# A nanobody against the face of a bacterial four-helix bundle

A helical surface that mixes oily and charged side chains poses an awkward chemical problem. A binder has to cover the hydrophobic patches, yet every charge it buries along the way gives up water and needs something in return. That was the problem here for a nanobody directed at a bacterial four-helix bundle protein. All the structures and binding effects that follow were predicted by computation, and none was measured.

The target sequence: MSENEKLDNKEFAKILEKRTRTFAVSIIKLSGKLPNTTEGKVIKNQLTKSGTSIGANYREANRARSKADFRSKIKISESEASESQYWLEIILEMKWIKLEEMKIEIEEAGELLAIFTSIGKNLN

The starting nanobody: EVQLVESGGGLVQAGGSLRLFCAASGFTVSGKEMAWLRQAPGKRREWVALITRSDRLWYADSVKDRFTISRDNAKNTVSLQMNSLKPEDTAIYFCARVMLNGRMLWGQGTQVTVSS

A model of the two together, with the target as the first chain:
Amino acid sequence: MSENEKLDNKEFAKILEKRTRTFAVSIIKLSGKLPNTTEGKVIKNQLTKSGTSIGANYREANRARSKADFRSKIKISESEASESQYWLEIILEMKWIKLEEMKIEIEEAGELLAIFTSIGKNLN
Amino acid sequence: EVQLVESGGGLVQAGGSLRLFCAASGFTVSGKEMAWLRQAPGKRREWVALITRSDRLWYADSVKDRFTISRDNAKNTVSLQMNSLKPEDTAIYFCARVMLNGRMLWGQGTQVTVSS
């Protein structure tokens, strides 16, 4: 394992852990804007869970003891990013939050999904 | 052939400003994740700033509010504006293209020296 590859992976992990943590906080704040109706509370719970789980699972992936364990955690982060996209789409369709107020979260969810999909493909 | 060439480094007094440039060839910077990293003498290379595919910006805590990353799609360049420079900012600064899987393509680097 080359020195450069270790350094690059460590810095990449630092950036992505910070990025997923910032996303989790952003999702929590966004979820607070949802209506206090029964259906709003369900979506709030689901989005908060999926949005915060992306980074939680990535953090676990970076502490995996095998390639198989790492791949498993990466696929979970990928799935949670995809699920977060779905809830954000629902919120937009319901017009509970205006697009301009959630554009950042929508874009970042898509970028995180692409990143974790790519990491997973490199693992076979 | 894909290459990144950094420029704009030099000697500057503490409190001063400097602007670094990164010229890309063989690919377009538009829609790419690009970063600046630095390596001080005897230290590991550390990230400094990142611009995402959708132009969102991330900074290391040590440079936040002093440094600004930007891209110029027309010139196919990425820039790092460095203000309020400190001696601890002395380093070789590298431009990098960050692949989705975390692999990086590096430039050769440009030296920044901040004197007290």

Residues are numbered sequentially along each chain, without an antibody numbering scheme. In the starting model, the nanobody's CDR2 lay against target residues Arg19, Thr22, Glu108 and Glu111, while CDR3 reached Phe12, Ile115, Ser118 and Asn122. From the framework, Trp47 rested on the target's Ile15 and Lys18, and Asp61 formed a salt bridge with that lysine. Each design was built from and compared with the best so far, which we will call the reference.

## CDR3 and the ends of the target chain

The first design, G102Q, came out far behind the starting nanobody in the prediction. The binder's Gly102 had only grazed the target's Phe12, and with glutamine there the complex could not be modelled reliably. A polar amide may have been unwelcome beside an aromatic ring, but there were no dependable contacts to confirm it.

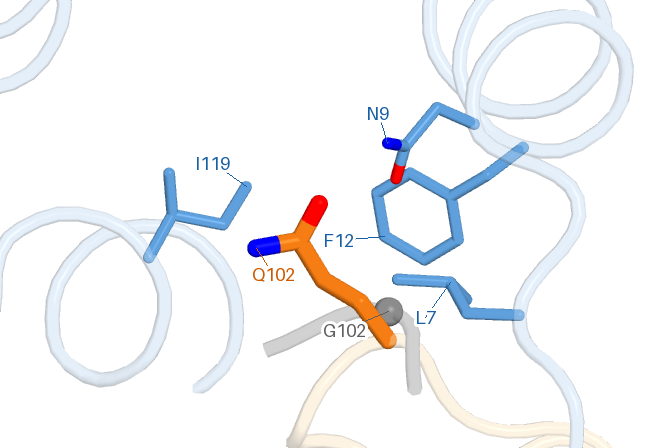
G102Q is shown near target Leu7, Phe12 and Ile119, with the old residue gray, the new one orange and the target's residues blue. In every panel, a dashed line is a polar contact in that particular model; the description keeps to bonds found in a majority of the models.

N101D was expected to enhance affinity. The binder's Asn101 had rested against the target's Ser118 and Asn122, and aspartate kept both contacts while adding a hydrogen bond to Asn122. The two side chains are nearly the same shape, so the gain plausibly came from the carboxylate being a stronger hydrogen-bond acceptor. This design became the reference.

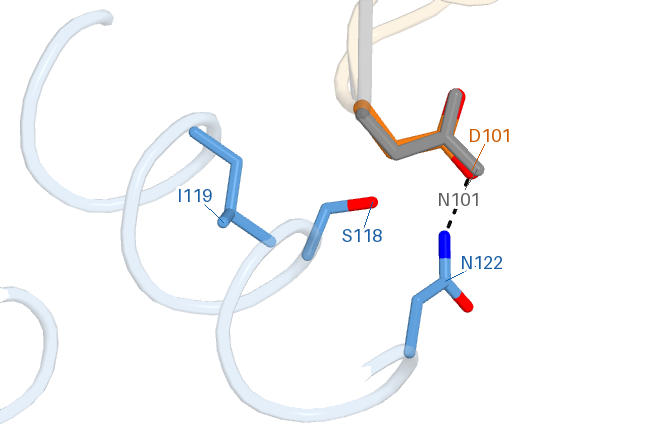
N101D is shown with target Ser118, Ile119 and Asn122.

With L105Q, predicted affinity was essentially unchanged. The binder's Leu105 had lain against Ser2 and Asn4 near the target's amino terminus. Glutamine only skimmed Asn4 and Glu5 there, while the binder's Trp106 picked up contact with Asn4. This edge of the interface seemed to matter little, and leucine stayed.

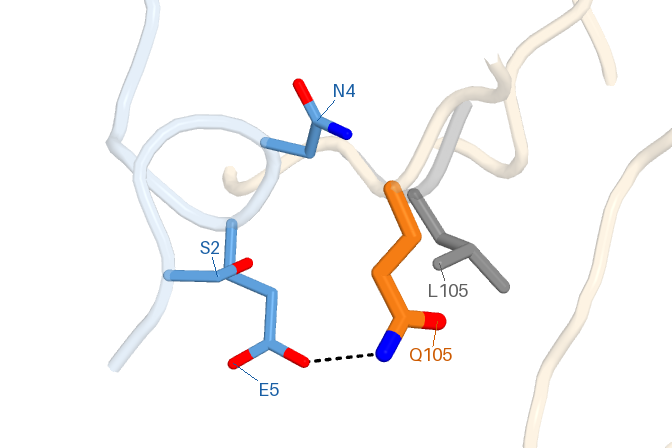
L105Q appears beside target Ser2, Asn4 and Glu5.

L100Y gave a poorer predicted binder. Both leucine and tyrosine sat on the target's Ala114 and Ile115, so the contacts did not explain the loss. Perhaps this small nonpolar patch suited an aliphatic side chain better than a rigid ring with a hydroxyl.

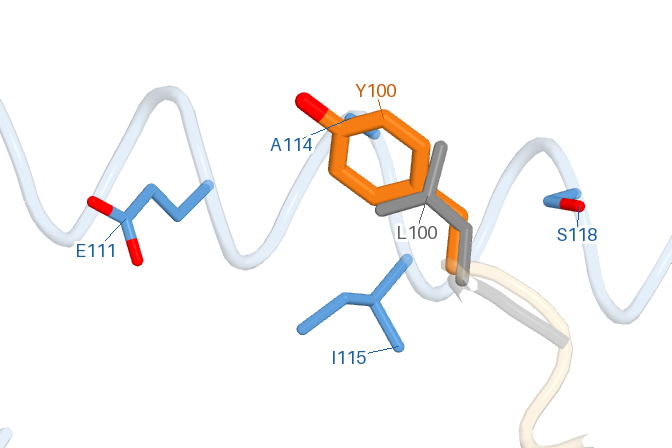
L100Y is shown with target Glu111, Ala114, Ile115 and Ser118.

The pair L100V+D101L was expected to reduce affinity sharply. In the reference, the binder's Leu100 covered target Ala114 and Ile115, and its Asp101 hydrogen-bonded to target Asn122; the new design had no trustworthy placement. Valine has less reach, and a leucine side chain cannot make that bond, but the damage could not be assigned to either edit.

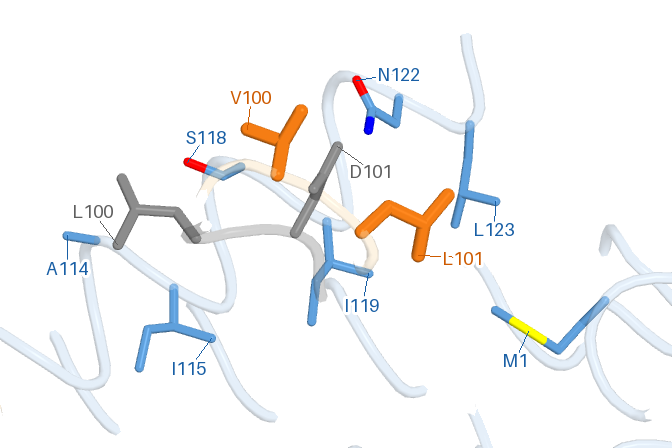
L100V+D101L is drawn with target Ala114, Ile115, Ser118 and Asn122.

D101N+G102V fell far behind in the prediction, with no well-defined binding mode. The first edit restored the asparagine that had lacked the hydrogen bond to target Asn122, and the second put a branched side chain near target Leu7 and Phe12. Since the starting nanobody had found a pose with Asn101, valine was the likelier cause of the disruption, possibly by restricting the loop's backbone.

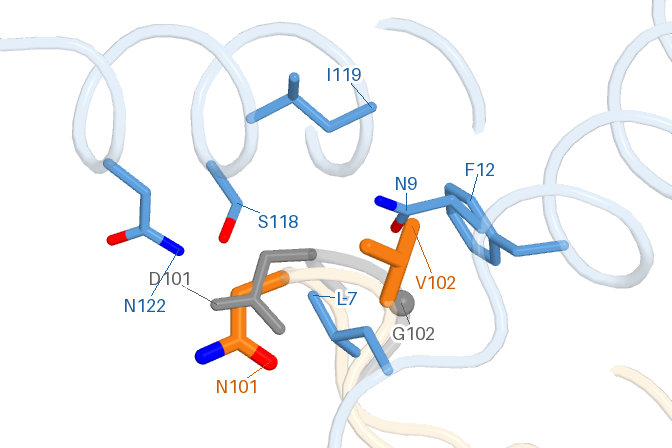
D101N+G102V is laid onto the reference's pose, near target Leu7, Phe12, Ser118 and Asn122.

## CDR2 near the target's Glu111 and Arg19

R53W+S54G made a much poorer predicted binder. The binder's Arg53 had only brushed target Glu111, whereas tryptophan spread over Glu111, Ala114 and Ile115. Glycine kept the backbone hydrogen bond to Glu111 but lost the one from serine's hydroxyl. Farther away, the binder's Asp101 and Arg103 lost their respective contacts with target Ser118 and Leu7, and its Arg44 moved away from the like-charged target Lys10. The pair may therefore have shifted the whole nanobody.

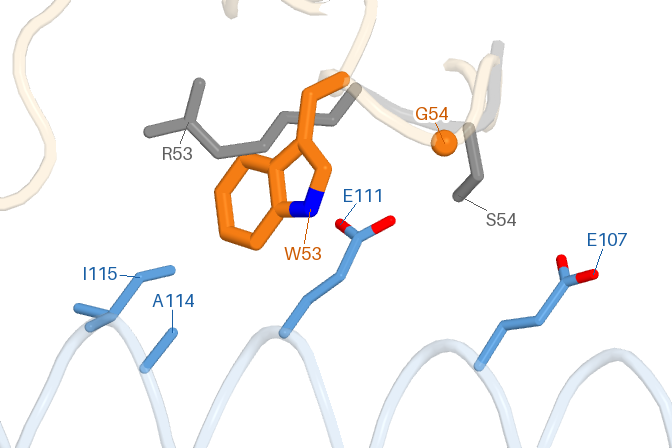
R53W+S54G is shown with target Glu107, Glu111, Ala114 and Ile115.

For L50R, the prediction was a large reduction in affinity. The binder's Leu50 had made light contact with target Ile15 and Arg19, and no convincing complex emerged with arginine. A long cation probably fitted badly between a hydrophobic side chain and another positive charge.

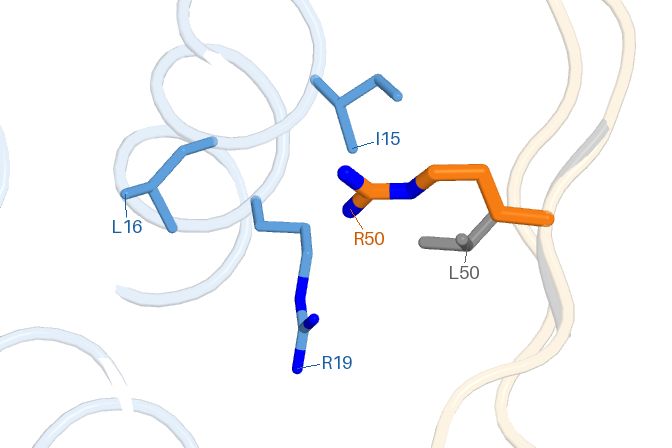
L50R is superimposed on the reference's pose, beside target Ile15, Leu16 and Arg19.

## CDR3 near the target's Leu7 and Phe12

R103T came out level with the reference in the prediction and was not kept. The binder's Arg103 had leaned on target Leu7, while threonine found no lasting partner. New contacts elsewhere may have compensated: the binder's Arg44 reached that leucine, its Trp106 met target Asp8, and its Asp101 gained a backbone hydrogen bond to target Ser118.

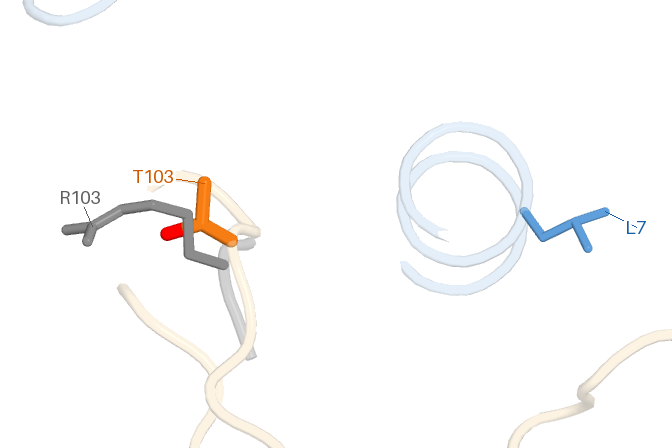
R103T appears next to target Leu7.

G102M was expected to reduce affinity. Where glycine had scarcely reached target Leu7 and Phe12, methionine settled against Phe12 and Ile119. That looked like a good hydrophobic match, so the contacts did not account for the result. There may have been a cost in loop shape or in immobilizing a flexible side chain.

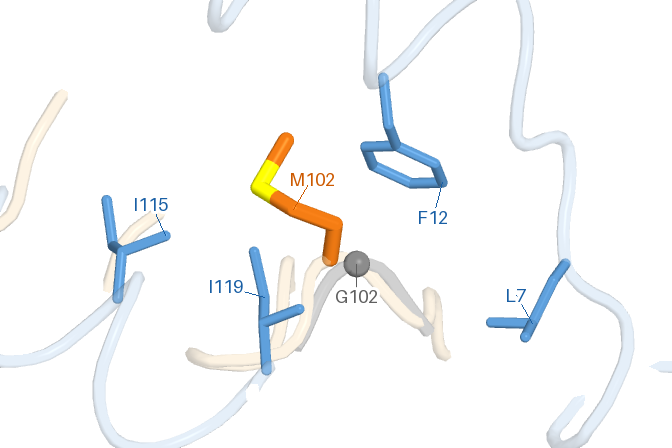
G102M is drawn with target Leu7, Phe12, Ile115 and Ile119.

## CDR2 across the helices

R53N came out far behind in the prediction. Asparagine made closer contact with target Glu111 than arginine had, and the binder's Asp101 gained a backbone hydrogen bond to target Ser118. However, the binder's Ser54 lost its backbone hydrogen bond to Glu111. Losing that bond, along with a positive charge beside an acidic surface, could have outweighed the gains.

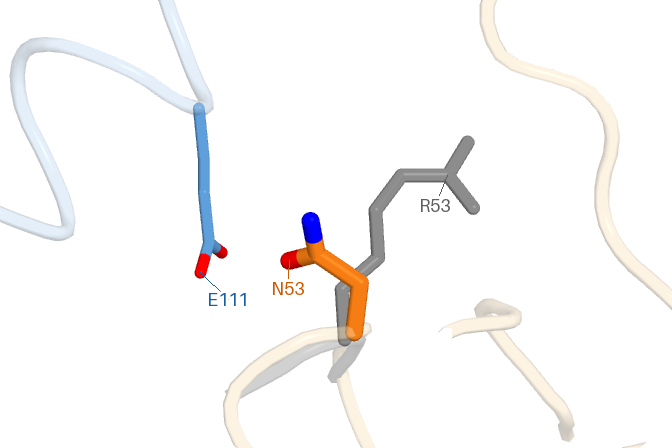
R53N is shown beside target Glu111.

W58F produced a far better predicted binder. The binder's Trp58 had touched target Lys18, Arg19 and Thr22. Phenylalanine kept Arg19 and Thr22, and the binder's Thr52 now pressed against that arginine as well. The smaller ring may have let CDR2 sit more snugly while still offering arginine an aromatic face. The reference now carried W58F+N101D.

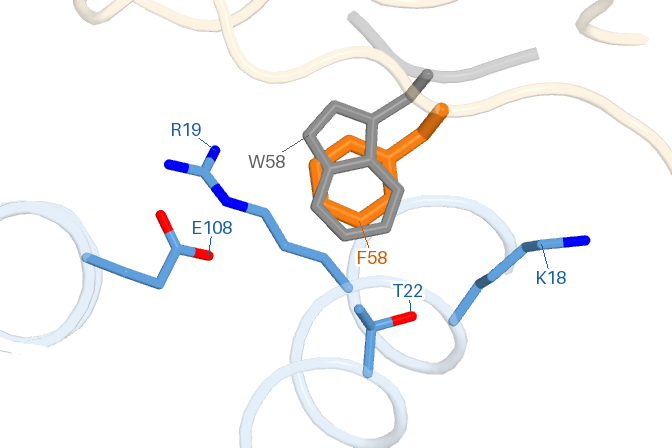
W58F is shown with target Lys18, Arg19, Thr22 and Glu108.

## The hydrophobic patch and its charged border

G102Y+R103K left predicted affinity about where it was. Unlike glycine, tyrosine lay across target Phe12, Ile15, Leu16 and Ile115 and hydrogen-bonded to Arg19. Lysine contacted target Phe12, where arginine had contacted Leu7, and the binder's Leu100 and Asp101 gained contact with target Ser118 and Ile119, respectively. A large residue could evidently fit at position 102, at least in this pairing, but the extra contacts brought no net benefit and the edits were dropped.

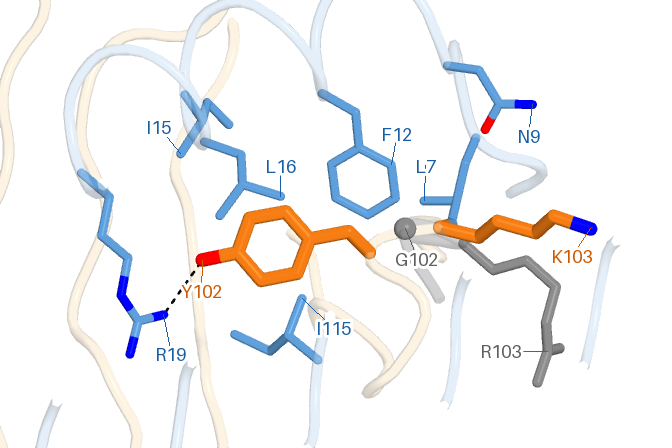
G102Y+R103K is drawn with target Leu7, Phe12, Ile15, Leu16, Arg19 and Ile115.

E33M+S54L came out ahead in the prediction. In CDR1, Glu33 had formed a salt bridge with target Arg19 but also sat near the negative charge of target Glu111. Methionine had neither interaction and only lightly touched target Arg19 and Ile115. Leucine at position 54 exchanged serine's hydrogen bonds to Glu111 for packing against target Glu107 and Glu111. Relief of repulsion, new packing or both could have helped, since the edits were never separated. Both joined the reference.

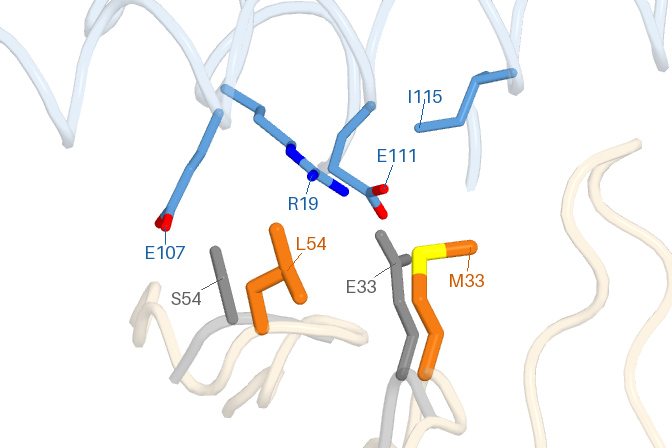
E33M+S54L is shown with target Arg19, Glu107, Glu111 and Ile115.

On this new background, G102M again gave a poorer predicted binder. Methionine went well beyond glycine's glancing contact with target Phe12, covering Phe12, Ile15 and Leu16, and the binder's Asp101 reached target Ile119. But the binder's Val98 came off target Phe12 and its Leu100 came off target Ile115, suggesting that the new packing displaced packing already in place.

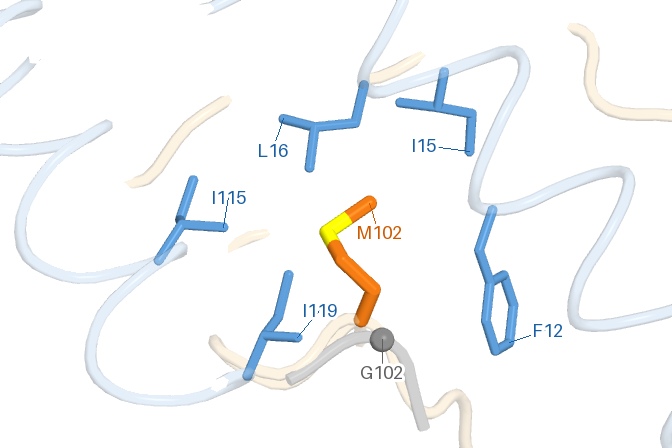
G102M appears with target Phe12, Ile15, Leu16, Ile115 and Ile119.

L54W was expected to reduce affinity. Tryptophan met the same target residues as leucine, Glu107 and Glu111, so the contacts offered no clear cause. The larger ring may have shielded those carboxylates from water without giving anything back.

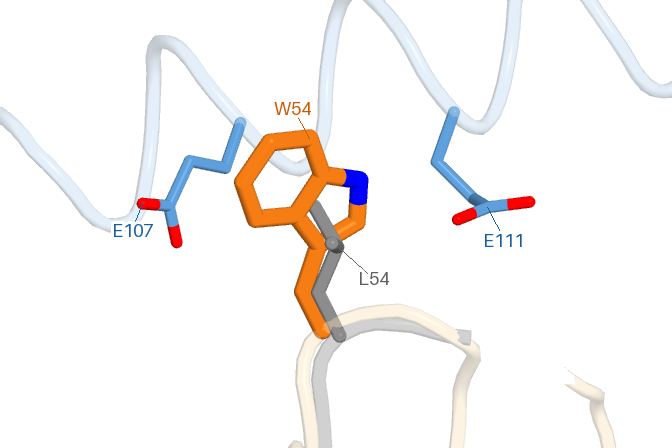
L54W is shown beside target Glu107 and Glu111.

R103I was neither a better nor a poorer predicted binder, and arginine stayed. In this reference, the binder's Arg103 lay against target Lys6. Isoleucine only grazed target Leu7, while the binder's Leu105 gained contact with target Glu5. As with threonine, little seemed to depend on this side chain.

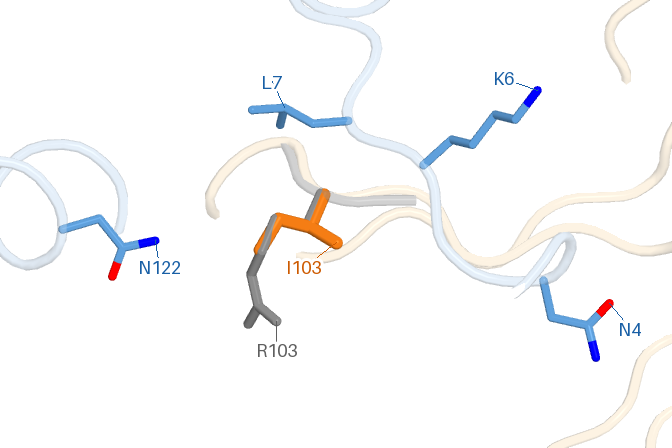
R103I is drawn with target Asn4, Lys6, Leu7 and Asn122.

## The whole interface

The best design overall carried E33M+S54L+W58F+N101D. It was a far better predicted binder than the starting nanobody, and its interface was modelled with confidence.

Its sequence: EVQLVESGGGLVQAGGSLRLFCAASGFTVSGKMMAWLRQAPGKRREWVALITRLDRLFYADSVKDRFTISRDNAKNTVSLQMNSLKPEDTAIYFCARVMLDGRMLWGQGTQVTVSS

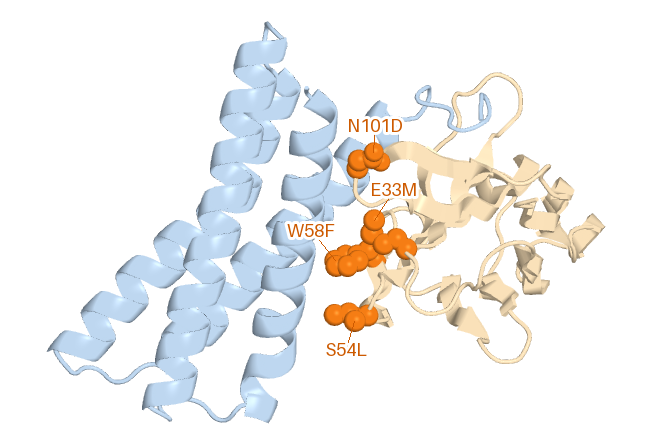
The final complex is shown with the target pale blue, the binder pale orange and the side chains that differ from the start as orange spheres.

In CDR2, the predictions favored phenylalanine over tryptophan at position 58, against target Arg19 and Thr22. Near the acidic target Glu107 and Glu111, they favored leucine at binder position 54 together with an uncharged methionine at CDR1 position 33. They also favored keeping the binder's Arg53, which ended in a salt bridge with Glu111, and its Leu50, which rested on target Ile15. The binder's Trp47, Tyr59 and Asp61 held the target helix around Lys18, although no edit tested them.

In CDR3, the predictions favored leucine at position 100 over target Ala114 and Ile115, aspartate at 101 to hydrogen-bond with target Asn122, and glycine at 102, which no replacement bettered. The binder's Val98 and Met104 covered target Phe12, while its positions 103 and 105 tolerated the changes tried.

The predictions disfavored arginine at binder position 50, loss of the arginine at 53, bulky rings at 54 or 100, and glutamine, valine or methionine at 102. On this surface they rewarded moderately sized side chains and well-placed charges more reliably than added contact.